The target is a bacterial polymer-forming cytoskeletal protein.

Target sequence: MSMSPEEKKPVTETSLTKALSRLGQNLIIDGTISGSDDLELAGNFSGKIDLPLHDLSIQKTARVKAEIKAKNVFIHGELDGKLQAERVVIGETGRFSGELIASKVSIQNGARFKGQIKISKDYQP

Starting nanobody sequence: QVQLQESGGGLVQAGGSLRLSCTTSGFTAHILIMSWFRQAPGEEREFVGAINVKGGSTYYADSVKGRFTISRDNAKNTFYLQMNSLKTEDTAVYYCAASFIESDNLDDEDEYDYWGQGTQVTVSS

Predicted complex (target, then binder):
């Protein structure tokens, strides 16, 4: 008979937050990002971002030139390249140039877009 | 990603009141619509109401108009469902949901990207 008192471990508010990474505005990165975190990117980045099951936020200070695959993408800074996602939101400060393939696209008032949008329900993570 | 957690459910007598809370975390600045749904045992999940986060406009199912009120507290990343004049028919699991894109089909489950785990409300006669 096991009668050990269950240690009262309230679920701590911080135990579920490890799936978010932040890269600061003073970083300059050239390379490939992949993995299973949501990502906030505020710096300069060139290369590839492969986060097919996770979200990407390109912050207002960010300058990004990349091929990107992510689930939901929020663009508040500058993005030039190819973007494949399920949903894309170009915020009022966001600037996108290039090719965008997504199931849903929202372009907020003030956003700037140059290039092509292809609506496709074939997002394959 | 966005995490949603409901609280405030419980047992209440008909004619009483409850206030449900939905606490949001993660990429919450990108949410445009918050909504409440409910599901009674053996029934399909049904729309209760929604709020547009930017303008504060609210929308309700006919079955709850005048009795239920949705509000928000931006400082706490929390949305509320105030339920007054409760009836036994209101017994259900209540879910909050979030969408990144405005839609004319607020009552369609497929328009929402993130869901909470639900909180039980039981109204006894």
């Amino acid at each position: 008979m096991s009668m050990s008192p269950e240690e009262k471990k309230p679920v701590t508010e911080t135990s579920l937050t490890k799936a978010l990474s932040r890269l600061g505005q003073n970083l300059i990165i050239d390379g490939t990002i992949s993995g299973s975190d949501d990502l906030e990117l505020a710096g300069n980045f060139s290369g590839k971002i492969d986060l097919p099951l996770h979200d990407l936020s390109i912050q207002k200070t960010a300058r990004v030139k990349a091929e990107i695959k992510a689930k939901n993408v929020f663009i508040h800074g500058e993005l030039d390249g190819k973007l494949q996602a399920e949903r894309v939101v170009i915020g009022e400060t966001g600037r996108f140039s290039g090719e965008l393939i997504a199931s849903k696209v929202s372009i907020q008032n003030g956003a700037r877009f140059k290039g092509q949008i292809k609506i496709s329900k074939d997002y394959q993570p | 990603q966005v995490q949603l957690q409901e609280s405030g459910g419980g047992l209440v007598q008909a004619g009483g009141s409850l206030r449900l809370s939905c606490t949001t975390s993660g990429f919450t600045a990108h949410i445009l619509i918050m909504s409440w749904f409910r599901q009674a045992p053996g029934e399909e999940r049904e729309f209760v109401g929604a709020i547009n986060v930017k303008g504060g406009s609210t929308y309700y199912a006919d079955s709850v108009k005048g009795r239920f009120t949705i509000s928000r507290d931006n400082a706490k990343n929390t949305f509320y469902l105030q339920m007054n004049s409760l009836k036994t028919e209101d017994t259900a699991v209540y879910y909050c949901a979030a969408s990144f894109i405005e839609s004319d089909n607020l009552d369609d489950e497929d328009e929402y990207d993130y869901w909470g785990q639900g909180t039980q409300v039981t109204v006894s006669s």

All structures and changes in binding described here are computational predictions, not experimental observations.

The first variant changes the binder's Phe27 to Lys in CDR1 and Ile101 to Tyr in CDR3, and the modelled interaction gets weaker. Neither design can be placed reliably on the target, so contacts cannot explain the loss. The starting nanobody remains the parent sequence, which is replaced only when a variant improves on it.

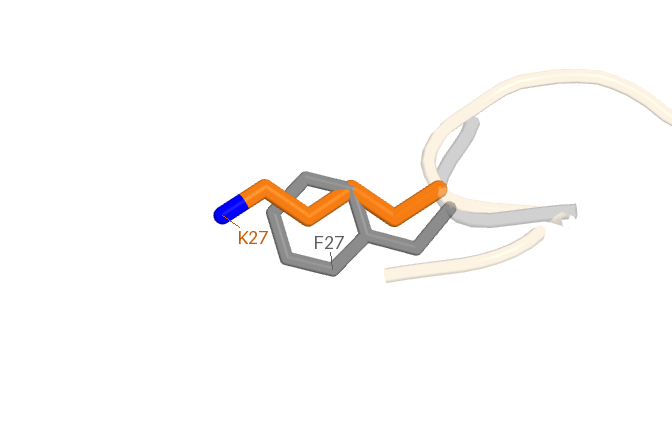
Phe27 to Lys, with the parent overlaid on the variant's pose, the old side chain gray and the new one orange; target residues, blue in close-ups, are too distant to appear. Only one of the repeated predictions is pictured each time, with dashes for its possible hydrogen bonds; the text goes by what most predictions agree on, which may be fewer bonds.

Mutating Ala29 to Lys in CDR1 leaves the modelled interaction about the same. The lysine forms a hydrogen bond to target Gln59, but this brings no clear benefit and the mutation is dropped.

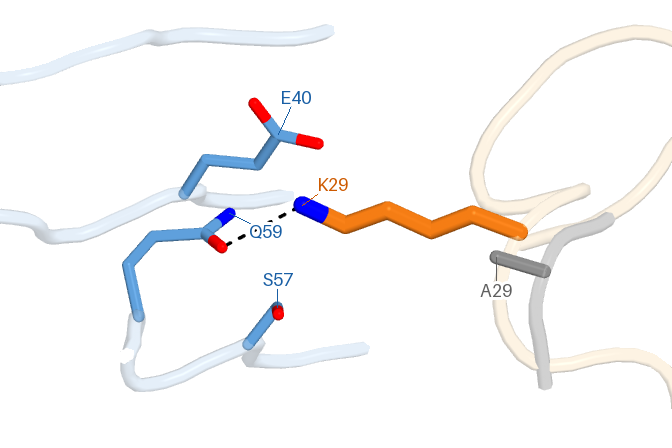
Ala29 to Lys, with target Glu40, Ser57 and Gln59.

With Asn105 to Leu in CDR3, the modelled interaction is essentially unchanged. Exchanging the polar amide for a hydrophobic side chain still leaves the binder without a well-defined binding mode.

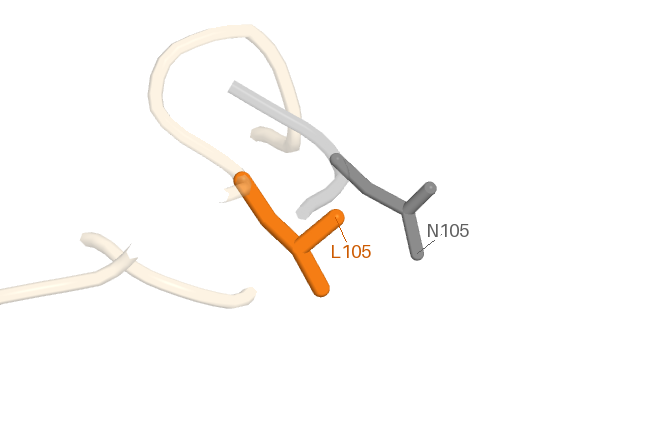
Asn105 to Leu, with no target residue near enough to show.

Pairing Ile101 to Leu with Asp110 to Ser, both in CDR3, makes little difference to the modelled interaction. One mutation reshapes a hydrophobic side chain and the other removes a negative charge, but the binder's placement stays uncertain.

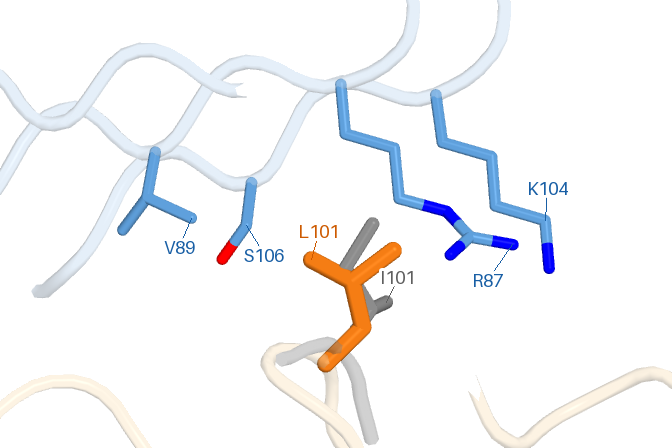
Ile101 to Leu, with target Arg87, Val89, Lys104 and Ser106.

Ser99 to Glu in CDR3 makes the modelled interaction much stronger. The binder now has a defined pose, in which Glu99 lies against target Arg87 and forms salt bridges with it and with target Lys104. A longer, negatively charged side chain plausibly helps to locate the loop on this basic patch. This variant becomes the parent sequence.

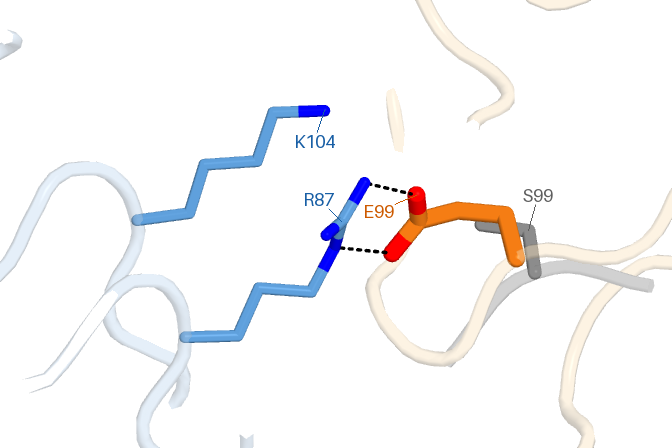
Ser99 to Glu, with target Arg87 and Lys104.

When Ile101 to Met and Asp113 to Ala are added in CDR3, the modelled interaction gets much stronger. Met101 touches the same target residues as isoleucine (Arg87, Val89, Lys104, Val105 and Ser106), although its flexible chain may fit these strands better. Ala113 keeps contact with target Arg87, giving up a salt bridge but also removing a negative charge close to target Glu86. Better packing, less repulsion or both could account for the gain, and both mutations enter the parent sequence.

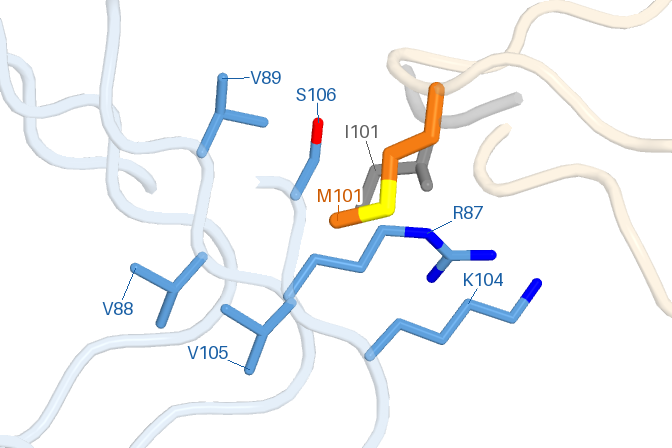
Ile101 to Met, with target Arg87, Val89, Lys104, Val105 and Ser106.

Combining Phe27 to Gly in CDR1 with Tyr112 to His in CDR3 greatly weakens the modelled interaction. In the parent, Phe27 rests against target Leu20, Asp38, Glu40, Asp55, Leu56, Ser57 and Phe74, whereas Tyr112 only grazes target Arg87. The variant has no reliable placement. Losing the extensively packed phenyl ring is the likelier cause, though this pair does not isolate it.

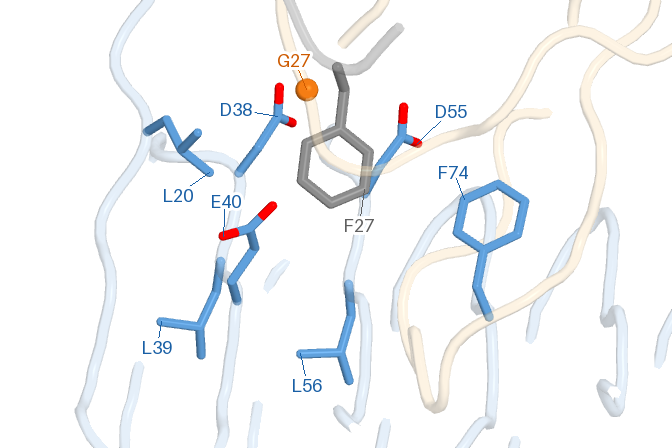
Phe27 to Gly, with the variant overlaid on the parent's pose beside target Leu20, Asp38, Glu40, Asp55 and Phe74.

A variant carrying Glu99 to Ala and Tyr112 to His has about the same modelled interaction as the parent sequence and is not kept. His112 still brushes target Arg87, while Ala99 makes no lasting contact. As the binder shifts, its Asp110 replaces Glu111 in a backbone hydrogen bond to Arg87, His30 gains packing against target Ser57, and Phe27 leaves target Phe74. The Glu99 salt bridge thus appears dispensable in this setting, perhaps because the new contacts compensate.

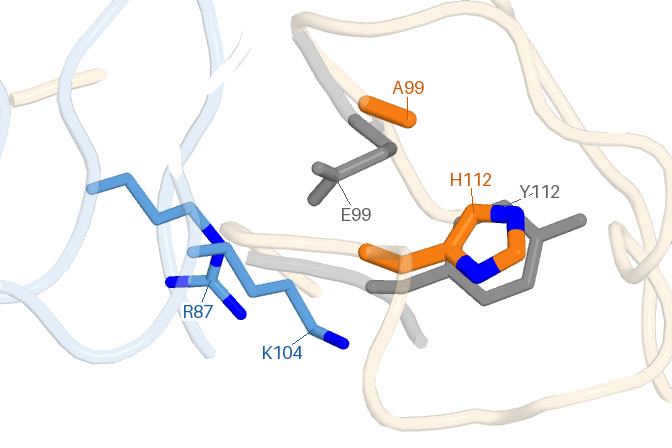
Glu99 to Ala and Tyr112 to His, with target Arg87 and Lys104.

Phe27 to His together with Ala113 to Gln gives a much weaker modelled interaction. His27 and Gln113 gain hydrogen bonds to target Glu40 and Asn72, respectively, but of the phenylalanine's packing partners only target Leu20 remains. The binder also moves, breaking the hydrogen bonds from its Glu111 backbone to target Arg87 and from Tyr114 to target Asp55. The new polar contacts apparently cannot repay these losses.

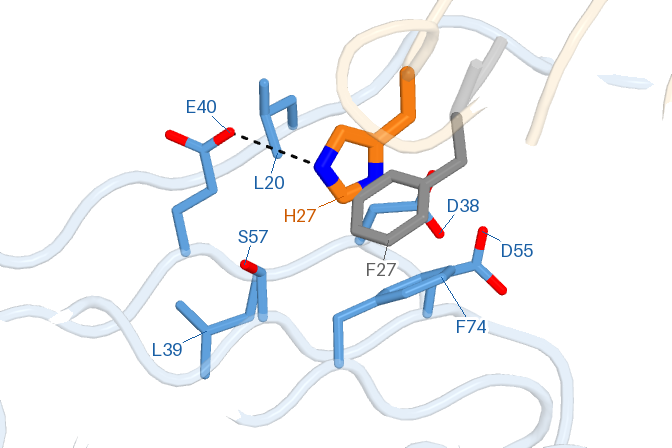
Phe27 to His, with target Leu20, Glu40, Ser57 and Phe74.

On changing Glu99 to Tyr alone, the modelled interaction becomes much weaker. Tyrosine still lies against target Arg87 but cannot form the salt bridge, and the binder's Glu111 backbone loses its bond to that arginine. Extra packing by binder Gln1 and Phe100 does not make up for this. Since the alanine variant is tolerated, the bulky ring probably imposes a cost beyond the lost charge.

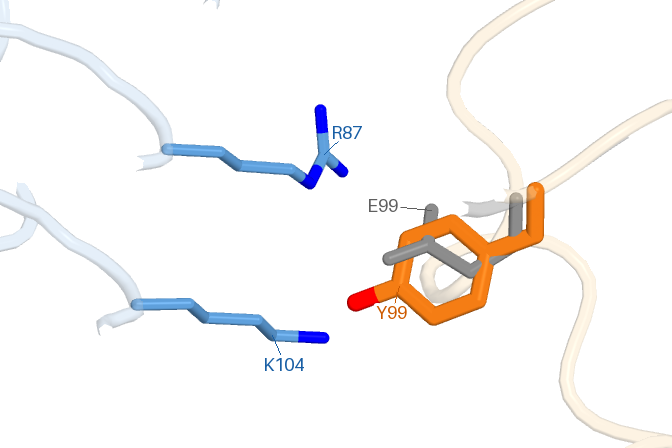
Glu99 to Tyr, with target Arg87 and Lys104.

The CDR3 mutations Glu99 to Asp and Tyr112 to Phe sharply weaken the modelled interaction. Asp99 keeps the salt bridge to target Arg87 but no longer packs against it, and Phe112 remains peripheral. The pose moves, bringing binder Phe100 onto target Arg87 and Val89 and breaking the backbone bond from binder Glu111. The shorter acid may pull the loop out of position, although a contribution from Phe112 cannot be excluded.

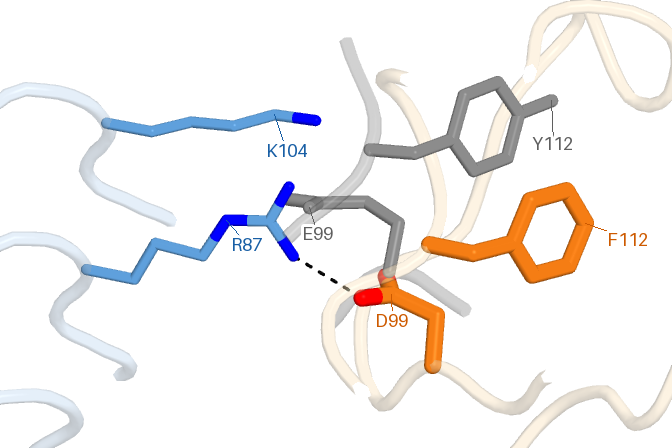
Glu99 to Asp and Tyr112 to Phe, with target Arg87 and Lys104.

After mutation of His30 to Lys in CDR1, the modelled interaction is far weaker. Histidine hydrogen-bonds to target Ser57 and sits against the rings of target Phe74 and His76. Lysine holds no stable contact, and in the shifted pose binder Phe27 also loses Ser57. This site seems to suit a compact polar ring better than a long, charged chain.

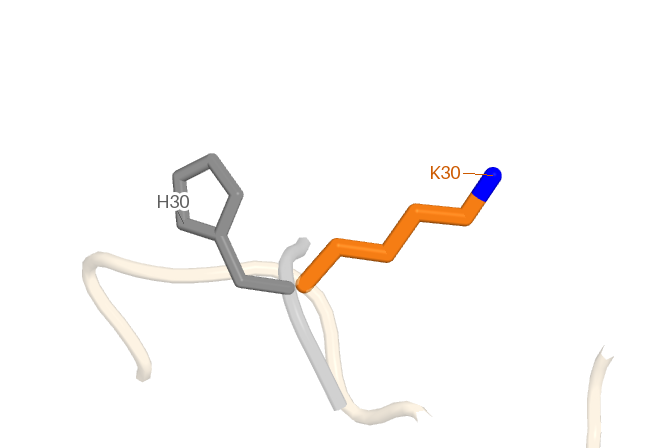
His30 to Lys, with the parent overlaid on the variant's pose and no target residue within drawing range.

Introducing Phe27 to Tyr and Glu99 to Ser makes the modelled interaction weaker. Tyr27 retains part of the ring's packing and hydrogen-bonds to target Glu40 and Ser57, but loses target Asp55, Leu56 and Phe74. Ser99 has no persistent contact, and the backbone bond to target Arg87 again passes from binder Glu111 to Asp110. Either mutation could contribute to the decline.

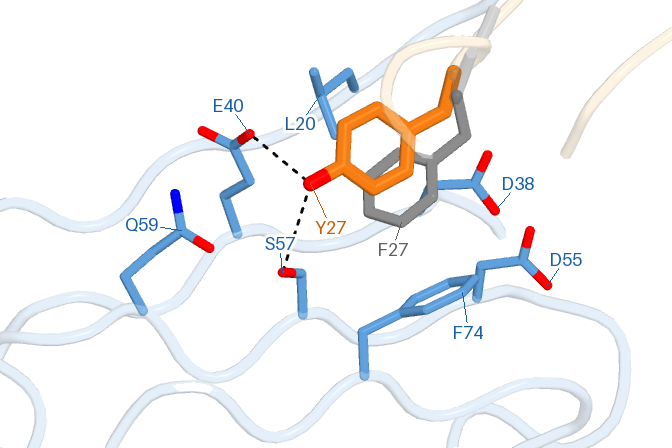
Phe27 to Tyr, with target Leu20, Asp38, Glu40, Ser57 and Phe74.

With Phe27 to Lys in CDR1 and Phe100 to Ile in CDR3, the modelled interaction weakens greatly. Lys27 trades the ring's broad packing for a salt bridge to target Glu40 and a hydrogen bond to target Ser57. Ile100 keeps target Phe74 but exchanges Asn72 for Arg87 as the binder shifts. Matching a nearby charge appears to be insufficient when both aromatic rings are removed.

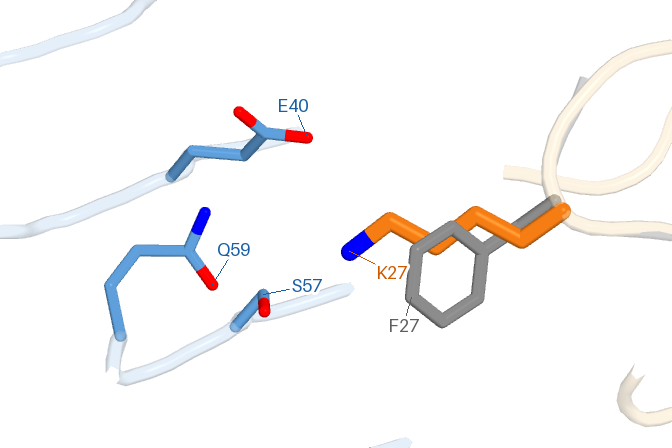
Phe27 to Lys, with the parent overlaid on the variant's pose near target Glu40, Ser57 and Gln59.

The single CDR3 mutation Tyr112 to Arg yields a much weaker modelled interaction. The binder loses its defined pose, which the tyrosine's marginal contact with target Arg87 does not explain. Repulsion between the two arginines or a change in loop shape is possible.

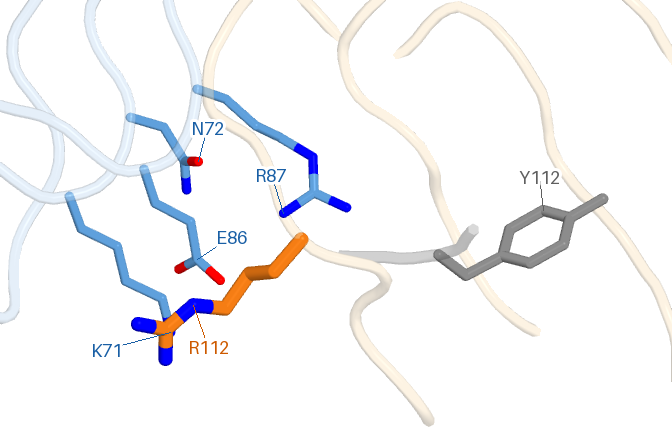
Tyr112 to Arg, with the variant overlaid on the parent's pose near target Lys71, Asn72, Glu86 and Arg87.

Changing Phe100 to Ser and Tyr114 to Ala in CDR3 leaves the modelled interaction far weaker. Ser100 still touches target Phe74 but no longer Asn72, and Ala114 cannot make the tyrosine's hydrogen bonds to target Asp55 and Asn72. The loss probably reflects reduced packing and hydrogen bonding on these strands, in unknown proportions.

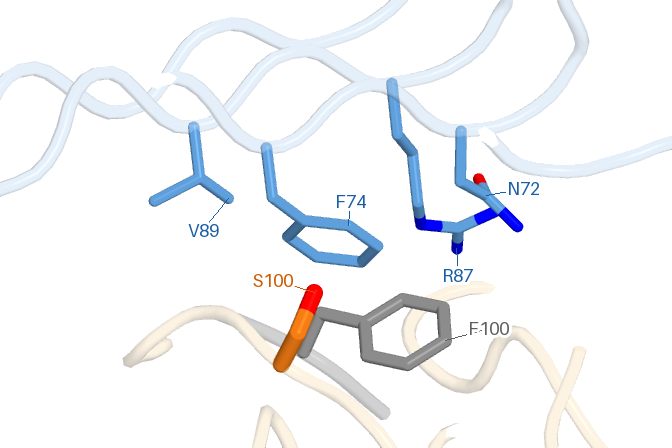
Phe100 to Ser, with target Asn72, Phe74, Arg87 and Val89.

Lys54 to Thr in CDR2, combined with Phe100 to Gln in CDR3, makes the modelled interaction much weaker. Binder position 54 has no regular target contact in either form. Gln100 keeps target Phe74 but loses Asn72, while binder Glu99, Glu111 and Ala113 each lose a contact with target Arg87. This suggests, without isolating the effect, that Phe100 helps to seat the surrounding loop.

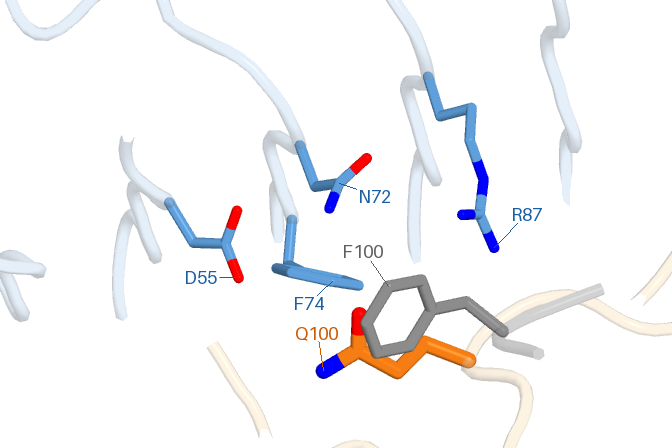
Phe100 to Gln, with target Asp55, Asn72, Phe74 and Arg87.

For Ala113 to Trp in CDR3, the modelled interaction gets much weaker. The indole reaches target Asn72 as well as Arg87, but binder Phe100 loses Asn72, and Arg87 loses both its packing with binder Glu99 and its bond to the Glu111 backbone. The large ring appears to crowd its neighbours out of their contacts.

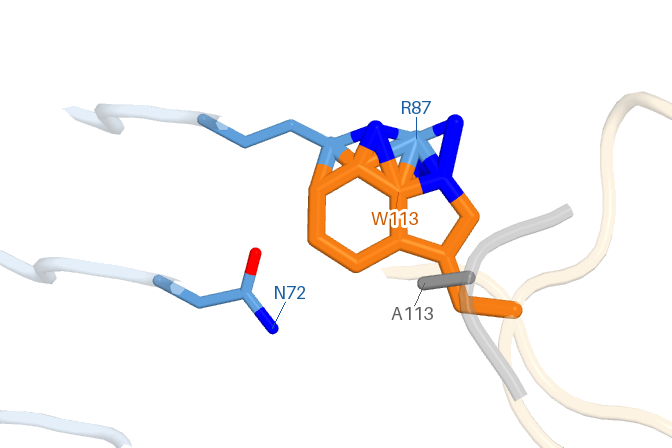
Ala113 to Trp, with target Asn72 and Arg87.

The best design carries Ser99 to Glu, Ile101 to Met and Asp113 to Ala. Its interface is predicted with confidence, and its modelled interaction is much stronger than that of the starting nanobody.

Final sequence: QVQLQESGGGLVQAGGSLRLSCTTSGFTAHILIMSWFRQAPGEEREFVGAINVKGGSTYYADSVKGRFTISRDNAKNTFYLQMNSLKTEDTAVYYCAAEFMESDNLDDEDEYAYWGQGTQVTVSS

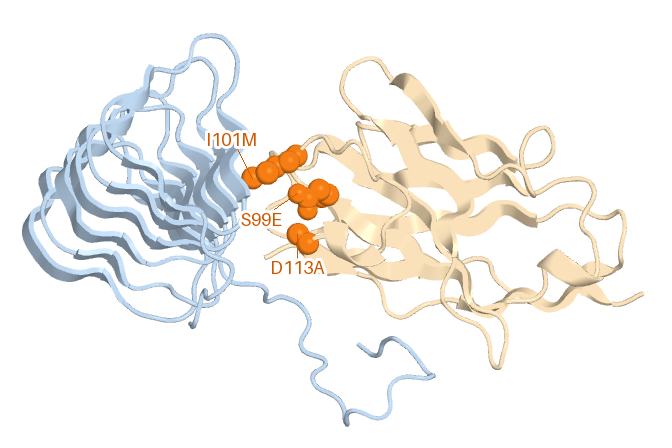
The final complex, with the target pale blue, the binder pale orange and the side chains that differ from the start as orange spheres.

The predictions favor a binder that lays rings against the target's strands: Phe27 on the patch around target Leu20 and Phe74, His30 beside target Ser57 and His76, and Phe100 on target Asn72 and Phe74. Binder Tyr114 adds hydrogen bonds to target Asp55 and Asn72. Of these four positions, only His30 is tested alone.

Around target Arg87 and Lys104, the predictions favor glutamate at binder position 99, although alanine is tolerated alongside His112. They also favor flexible, hydrophobic Met101 paired with small, uncharged Ala113, in a loop that bonds to Arg87 through its backbone. Changes to avoid are large rings at positions 99 and 113, lysine at 30, arginine at 112 and probably an acid next to target Glu86. Variants that give up Phe27's broad packing are predicted to bind more weakly even when they gain a hydrogen bond or a salt bridge.